Target, a DinB-like domain-containing protein from Paenibacillaceae: MSHVQIIEFYKKELSGYSLEQLRFISKPGVWSLGQMYDHLIEETHYYLDQVEKCASANKAIRQGKTEVGEEWFESRSFPPIKMKGPGMPNNPENIADLMCGLNQVLERMSEWDKKIGSINPLYKEIHDGFGWLNAQEWFDLAGMHFRHHIHQKAELEQMLKNE

Starting design, an 87-residue minibinder: QRIYSPEEIEEEIEKFPKADDSLEAAFESGSSSGSSIYDYPFDLSKFSAKTLQVVVRELYANFQSTDDPEDKAKLQKQMNKILNKLE

In silico complex, binder last:
């Protein structure tokens, strides 16, 4: 499934939830589906901002990925656990904000997909864990991130059924 | 295939080397959900021992923080699967 196809899947699935389902938090420390969607939208804009910085760069960077960067990009996946990070995603007040956010992400992803192959692969931005990433690698990170959350989405949906 | 008790899992974790800064930073990608990985079909051969050791540590922290017996069983099963791969 391409990066755009996985995001379109999330968008289609979003229309099948009620606001109550999207906002449901089953227990402390567990996100709602709405928070998961908000997180995905925000992180994708961050990754695409780095793609844009790579596209606007004018200095070649010869350094590459860290050991963990090489490992996780080779597998095209994050490991099976998402770390408890700082920050808490917004629990949305309405479905339309998430739908609008996904549409904006889709538009940006589709436009960069057309241009990514023309960006000099030596134009890079630093990632604290993965090292120096070029535009294609930052773009691929968005797809990896959406694929990673498929399992969390399934578990959160199961928690809706358990009430 | 060895079956690790919670006490044996803790003993194995204490043997793990400290993760380096780049590995720690990679895991700080900003998500909070212990439940999202309880029964995840995952190809362990794609990841290094260093990465899998951090995963076991995080699963164990979730195991200690959850009271639901079904969740605890799923977490213990996942940790056992990983520890056997690391062996």
């Amino acid at each position: 499934m391409s990066h755009v196809q996985i995001i379109e899947f999330y968008k289609k699935e979003l229309s099948g939830y009620s606001l109550e389902q999207l906002r449901f938090i089953s227990k402390p420390g567990v996100w709602s589906l709405g928070q998961m969607y908000d997180h995905l939208i925000e992180e994708t804009h961050y990754y695409l901002d780095q793609v844009e910085k790579c596209a606007s760069a004018n200095k070649a960077i010869r350094q590459g990925k860290t050991e963990v960067g090489e490992e996780w990009f080779e597998s095209r996946s994050f490991p099976p656990i998402k770390m408890k990070g700082p920050g808490m995603p917004n629990n949305p007040e309405n479905i339309a904000d998430l739908m609008c956010g996904l549409n904006q992400v889709l538009e940006r992803m589709s436009e960069w997909d057309k241009k990514i192959g023309s960006i000099n692969p030596l134009y890079k931005e630093i990632h604290d864990g993965f090292g120096w990433l070029n535009a294609q690698e930052w773009f691929d990170l968005a797809g990896m991130h959406f694929r990673h959350h498929i399992h969390q989405k399934a578990e959160l949906e199961q928690m809706l059924k358990n009430e | 295939q060895r079956i690790y008790s919670p006490e044996e899992i803790e003993e194995e974790i204490e043997k793990f080397p400290k993760a380096d800064d780049s590995l720690e930073a990679a895991f700080e990608s900003g998500s909070s959900s212990g439940s999202s990985i309880y029964d995840y079909p995952f190809d362990l051969s794609k990841f290094s021992a260093k990465t899998l050791q951090v995963v076991v540590r995080e699963l164990y922290a979730n195991f200690q923080s959850t009271d639901d017996p079904e969740d605890k069983a799923k977490l213990q099963k996942q940790m056992n699967k990983i520890l056997n791969k690391l062996e």

The site on the target combines helix residues, including Val68, Glu71, Trp72 and His148, with loops that carry Phe78, Pro79, Pro80, Ile81, Met83, Gly129 and Phe130. The binder meets it mainly through its second and third helices and the long loop between them. Every structure and binding outcome here is computed, not measured. Each trial makes substitutions in the parent, the best design so far, and is judged against it.

## Trial 1: Leu23 and Phe47

The binder's Leu23 rests against target Val68, while its loop residue Phe47 lies across target Trp72, Ser77, Phe78 and Pro79. Is the L23N/F47I variant a weaker or stronger partner for the target?

Prediction: Much weaker, it appears.

The model cannot place this variant reliably, so there are no new contacts to read. Putting a polar amide beside a valine and taking a ring off an aromatic patch could both be costly.

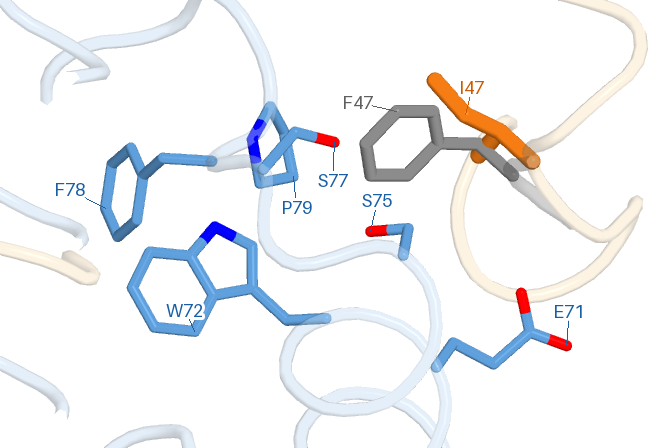
F47I with target Trp72, Phe78 and Pro79; in the close-ups, old side chains are gray, new ones orange and target residues blue. Throughout, dashed lines are the polar contacts of just the one model drawn; the text counts only contacts that most of the models share.

## Trial 2: Ser36, Tyr38 and Phe47

In the binder's long loop, Ser36 and Tyr38 only graze target Glu155, and Phe47 covers the patch around target Trp72. Is S36P/Y38Q/F47L positive, negative or null for affinity?

Prediction: Negative, most likely.

Pro36 reaches target Val30, Glu155 and Met159, and Gln38 hydrogen-bonds to Glu155. But Leu47 makes little contact, and binder Thr51 loses its hydrogen bond to target Trp72. The gains in the loop may not cover the loss of the ring.

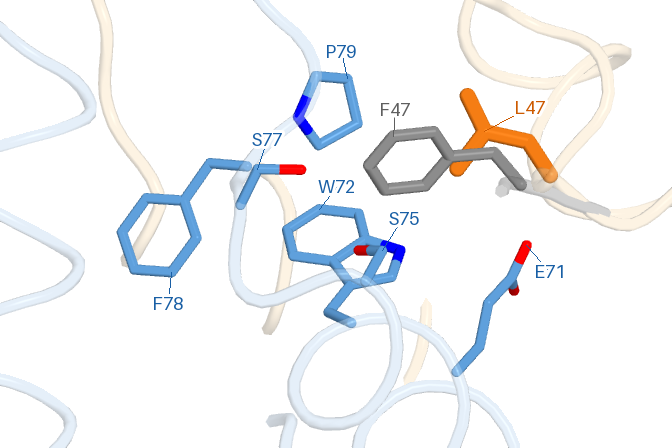
F47L beside target Trp72, Ser77, Phe78 and Pro79.

## Trial 3: Ser32, Ser33 and Ile37

Binder Ser32 touches target Trp31, and Ser33 touches target Gln152. In the same loop, Ile37 sits against target Pro80 and Ile81, its backbone bonded to Glu155. How does S32G/S33G/I37T alter the interaction?

Prediction: The interaction is enhanced.

The glycines only skim the target, while Thr37 lies against Glu155 and hydrogen-bonds to it. A hydroxyl suits a carboxylate, and glycines may let the loop settle more comfortably, though their shares cannot be separated. This variant becomes the parent.

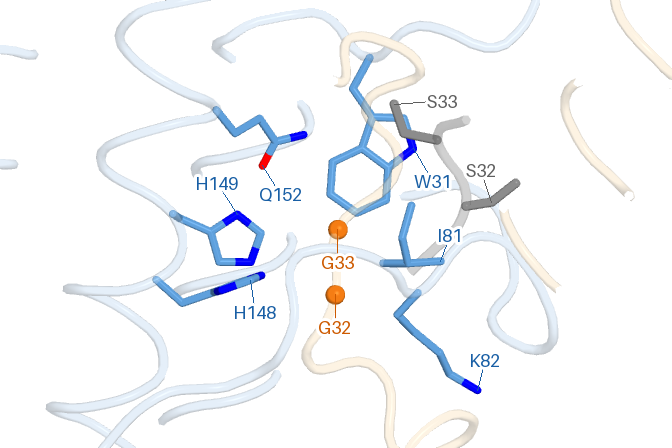
S32G/S33G near target Trp31, His148, His149 and Gln152, with the old binder laid onto the new pose.

## Trial 4: Phe27, Lys46 and Lys50

Phe27, on the binder's second helix, contacts target Trp72 and Pro79. Binder Lys46 touches target Ser75, and Lys50 forms a salt bridge with target Glu67. Does F27L/K46N/K50A make a weaker or stronger partner?

Prediction: Weaker, it appears.

Asn46 still meets Ser75, but Leu27 keeps only Trp72, and Ala50 has no lasting contact. The smaller hydrophobic surface and the missing charge pair are both plausible causes.

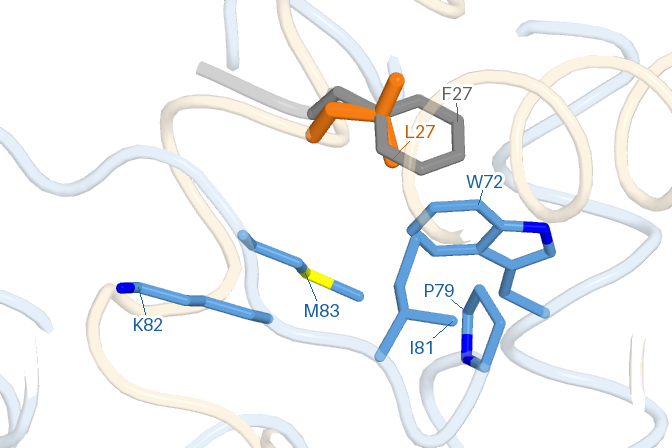
F27L with target Trp72, Pro79, Ile81 and Met83.

## Trial 5: Gly30

Gly30, in the binder's second helix, has no side chain and makes a backbone hydrogen bond to target His39. Would you rate G30V positive, negative or null for affinity?

Prediction: Positive, most likely.

Val30 nestles against target Trp72 and Phe78, and binder Glu58 picks up target Met83. The valine probably fills space that glycine leaves empty, burying nonpolar surface against the rings. G30V is carried forward.

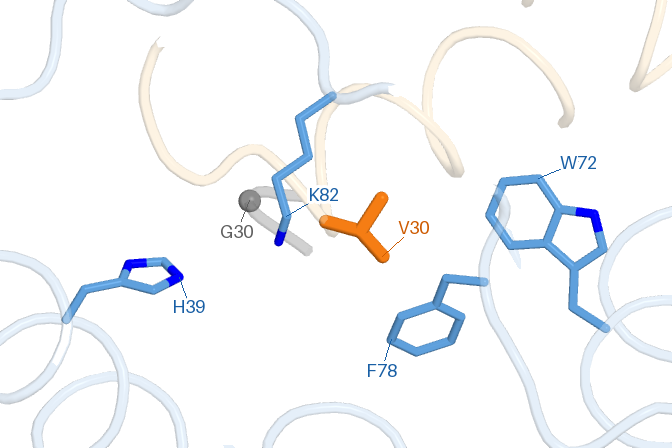
G30V with target His39, Trp72 and Phe78.

## Trial 6: Ser29 and Phe47

Binder Ser29, in the second helix, brushes target Tyr47, His127 and Phe130. Binder Phe47 still lies on target Trp72, Ser77, Phe78 and Pro79. What does S29V/F47W do to the interaction?

Prediction: It strengthens the interaction.

Val29 meets target Phe78 and Phe130, and Trp47 spreads over Trp72, Ser75, Phe78 and Pro79. New backbone hydrogen bonds link binder Val30 to target Met83 and binder Lys46 to target Ser75. Both substitutions add nonpolar surface beside aromatic rings, so either or both could be responsible. The pair joins the parent.

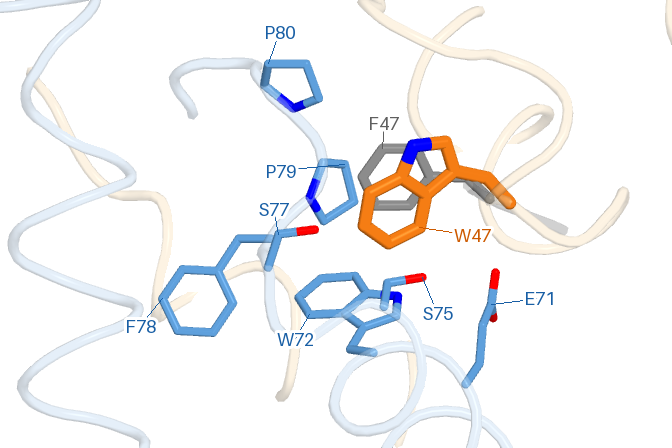
F47W with target Trp72, Ser75, Phe78 and Pro79.

## Trial 7: Trp47 and Ser48

Binder Trp47 covers the patch around target Trp72, and its neighbor Ser48 hydrogen-bonds to target Glu71 through both backbone and side chain. Is W47M/S48I a weaker or stronger partner?

Prediction: Far weaker, it appears.

No dependable arrangement of the complex emerges. Methionine lacks the broad, flat face of tryptophan, and isoleucine has no hydroxyl to offer Glu71, so adjacent anchors may be lost together.

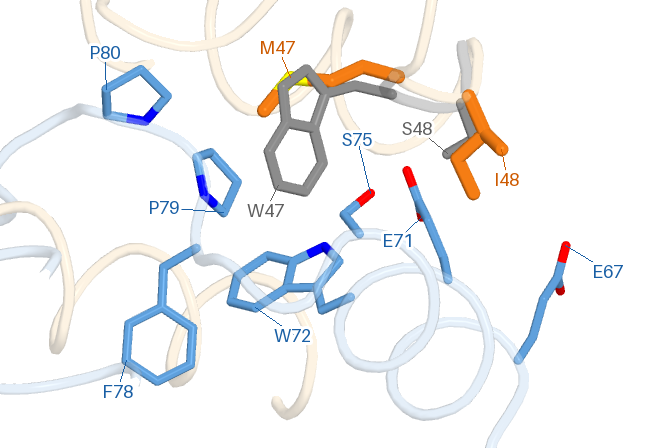
W47M/S48I near target Glu71, Trp72 and Phe78, with the variant laid onto the earlier design's pose.

## Trial 8: Phe27

In the current parent, binder Phe27 sits among target Trp72, Pro79, Ile81 and Met83. Is F27T positive, negative or null for affinity?

Prediction: Strongly negative, most likely.

Thr27 hardly reaches these residues. Binder Leu59 also loses target Ile81, and the backbone bond from binder Lys46 to target Ser75 disappears. This lone substitution suggests that the ring both fills a hydrophobic pocket and steadies the surrounding interface.

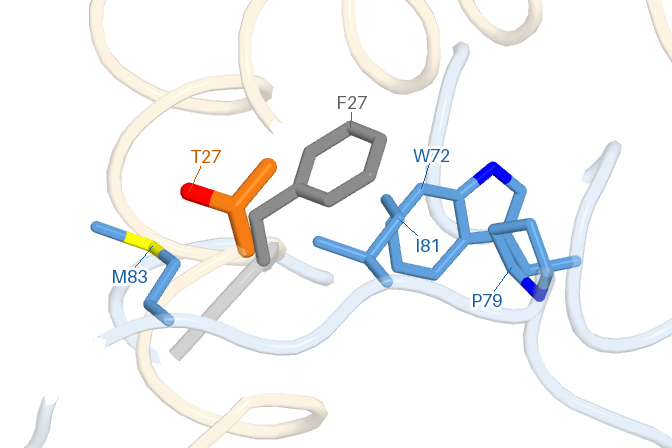
F27T with target Trp72, Pro79, Ile81 and Met83.

## Trial 9: Ala26, Phe27 and Val30

Along the binder's second helix, Ala26 fits against target Val68, Trp72, Gly129 and Phe130, Phe27 occupies its pocket, and Val30 contacts target Phe78, Met83 and His148. How does A26V/F27V/V30L change the interaction?

Prediction: The interaction is greatly diminished.

Val26 loses Val68, Val27 retains only Met83, and Leu30 meets Trp72 and Phe78 but gives up the backbone bond to Met83. Binder Val29 also leaves its aromatic partners. All the new side chains are hydrophobic, so shape is the likely problem.

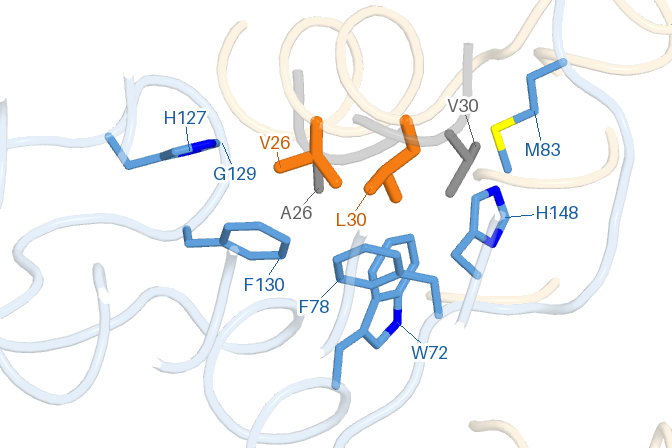
A26V and V30L with target Trp72, Phe78, Met83, Gly129 and Phe130.

## Trial 10: Val29, Val30 and Glu58

Binder Val29 leans on target Phe78 and Phe130, and Val30 on Phe78, Met83 and His148. Glu58, in the binder's third helix, lies along target Ile81 and Met83. Is V29A/V30H/E58D a weaker or stronger partner?

Prediction: Weaker, it appears.

His30 gains a hydrogen bond to target His148, but Ala29 falls short of the rings and Asp58 no longer reaches Ile81. Binder positions 30 and 32 both lose backbone bonds to Met83. The new polar contact seems a poor trade for that fit.

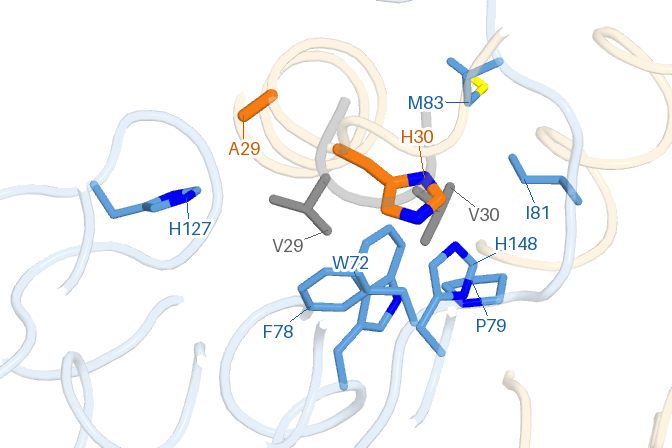
V29A/V30H with target Phe78, Met83, His127 and His148.

## Trial 11: Phe27, Val30 and Ser48

Binder Phe27 and Val30 both contact target Met83, with Phe27 also reaching Trp72, Pro79 and Ile81. Binder Ser48 bonds to target Glu71. Does F27L/V30F/S48Q rate as positive, negative or null for affinity?

Prediction: Sharply negative, most likely.

Phe30 meets target Trp72, Phe78 and His148 but loses the backbone link to Met83. Leu27 touches only Met83, and Gln48 bonds to Glu71 through its backbone alone. A ring at position 30 apparently cannot make up for these losses.

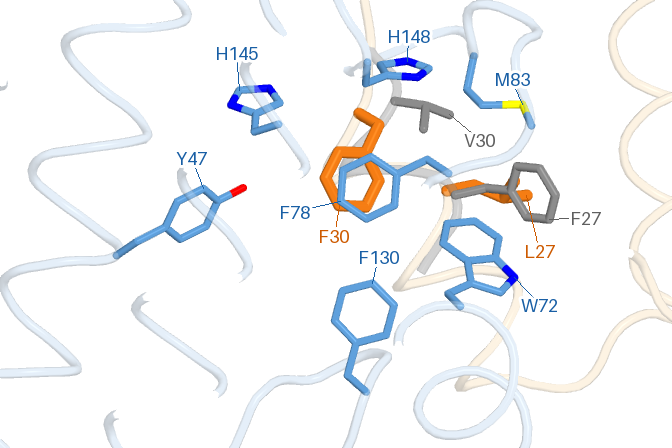
F27L/V30F with target Trp72, Phe78, Met83 and His148.

## Trial 12: Ala26

The methyl group of binder Ala26 is tucked among target Val68, Trp72, Gly129 and Phe130. How does A26M affect the interaction?

Prediction: The interaction is much diminished.

Met26 touches the same residues, but binder Ser22 slips off target Thr66 and Gly129, and binder Phe27 loses target Pro79. The longer side chain probably keeps the helix from seating closely.

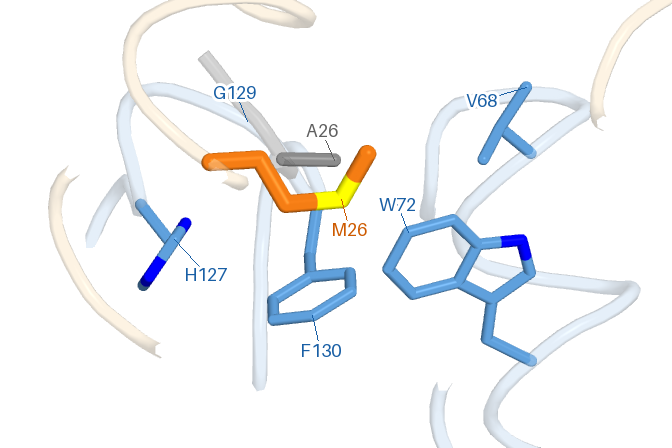
A26M with target Val68, Trp72, Gly129 and Phe130.

## Trial 13: Ala26

Binder Ala26 faces a largely nonpolar part of the target, including Val68, Trp72 and Phe130. Is the A26Q variant a weaker or stronger partner?

Prediction: Much weaker, it appears.

The binder shifts on the target, leaving Gln26 only glancing contact with target Lys84 and Asp128. Since nonpolar methionine also fares badly, size is probably the main obstacle, with the cost of burying an amide perhaps adding to it.

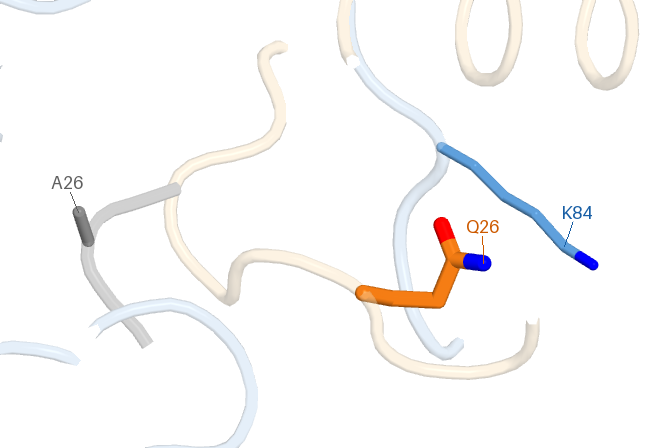
A26Q near target Lys84, with the old binder laid onto the new pose.

## Trial 14: Ala26, Phe42 and Glu58

Binder Ala26 sits by target Val68 and Trp72, loop residue Phe42 rests on target Pro80, and Glu58 contacts target Ile81 and Met83. Is A26V/F42W/E58R positive, negative or null for affinity?

Prediction: Strongly negative, most likely.

Val26 keeps alanine's partners and Trp42 extends to target Pro79 and Ile81, but Arg58 loses Ile81, and binder Phe27 and Thr51 both lose Pro79. Crowding at position 26 would fit the earlier trials, although the other substitutions may contribute.

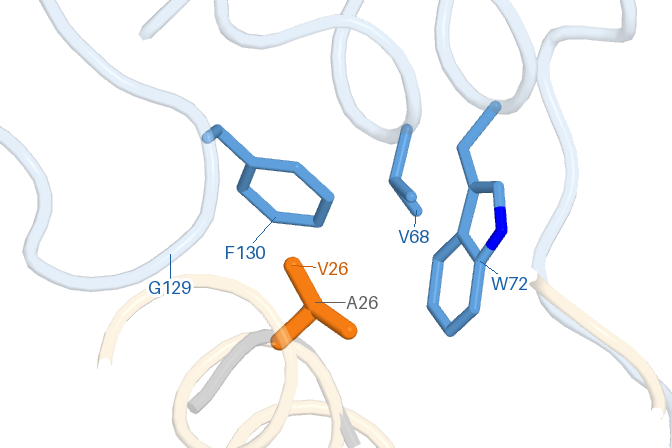
A26V with target Val68, Trp72, Gly129 and Phe130.

## Trial 15: Leu23, Gly33 and Tyr40

Binder Leu23 contacts target Val68. In the binder's long loop, Gly33 passes lightly by target Trp31, and Tyr40 rests on target Pro80. What effect does L23I/G33K/Y40W have on the interaction?

Prediction: It weakens the interaction.

Ile23 keeps Val68, Lys33 lies against Trp31, and Trp40 adds target His151 to Pro80. The contacts do not explain this decline.

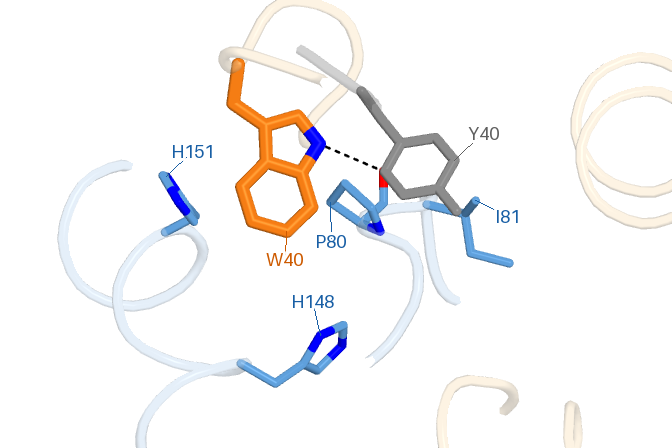
Y40W near target Pro80 and His151, with the old binder laid onto the new pose.

## Trial 16: Tyr40

The ring of binder Tyr40 lies against target Pro80. Does Y40E make a weaker or stronger partner?

Prediction: Apparently neither.

Glu40 leaves Pro80 and hydrogen-bonds to target His151, which binder Tyr38 now touches too. One kind of contact seems to offset the other, and the parent stays as it is.

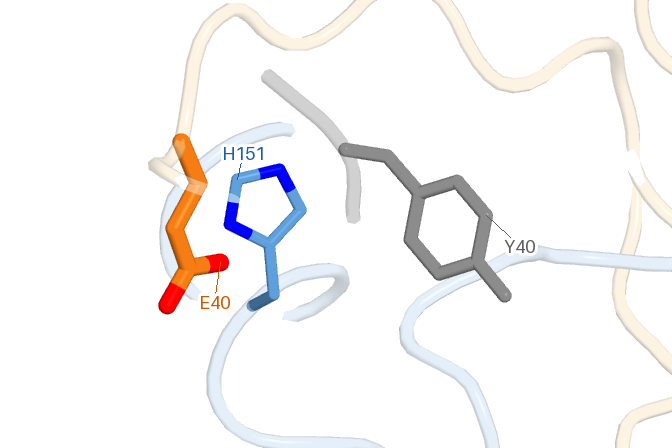
Y40E beside target His151, with the old binder laid onto the new pose.

## The final design

The best design comes from trial 6 and carries S29V/G30V/S32G/S33G/I37T/F47W. It is predicted to bind far better than the starting design, and its interface is modeled with confidence.

Final sequence: QRIYSPEEIEEEIEKFPKADDSLEAAFEVVSGGGSSTYDYPFDLSKWSAKTLQVVVRELYANFQSTDDPEDKAKLQKQMNKILNKLE

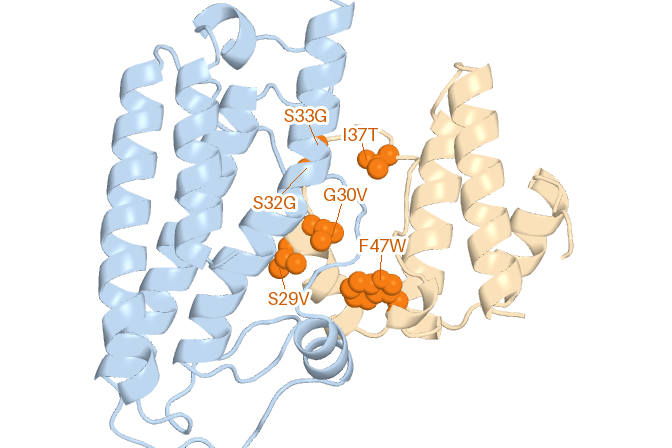
The final complex, with the target pale blue, the binder pale orange and side chains that differ from the start as orange spheres.

## What this target wants

The predictions favor a close, nonpolar fit between the binder's second helix and the surface around target Trp72, Phe78 and Phe130. That means a small alanine at binder position 26, a phenylalanine at 27 and a valine at 30, each supported by single substitutions. Valine at 29 and a large aromatic at 47 are also favored, though these are only ever changed alongside other residues.

Around that core, the best modeled complex pairs binder Ser48 and Thr51 with target Glu71, Lys50 with target Glu67, and Thr37 with target Glu155. Glycines at binder positions 32 and 33 accompany a loop that makes backbone bonds to the target, and position 40 accepts either tyrosine or glutamate.

The predictions argue against enlarging binder position 26 or removing the ring at 27 and, less directly, against losing the aromatic at 47 or going beyond valine's size at 30. Extra contacts at the edges do not appear to repay a disturbed core.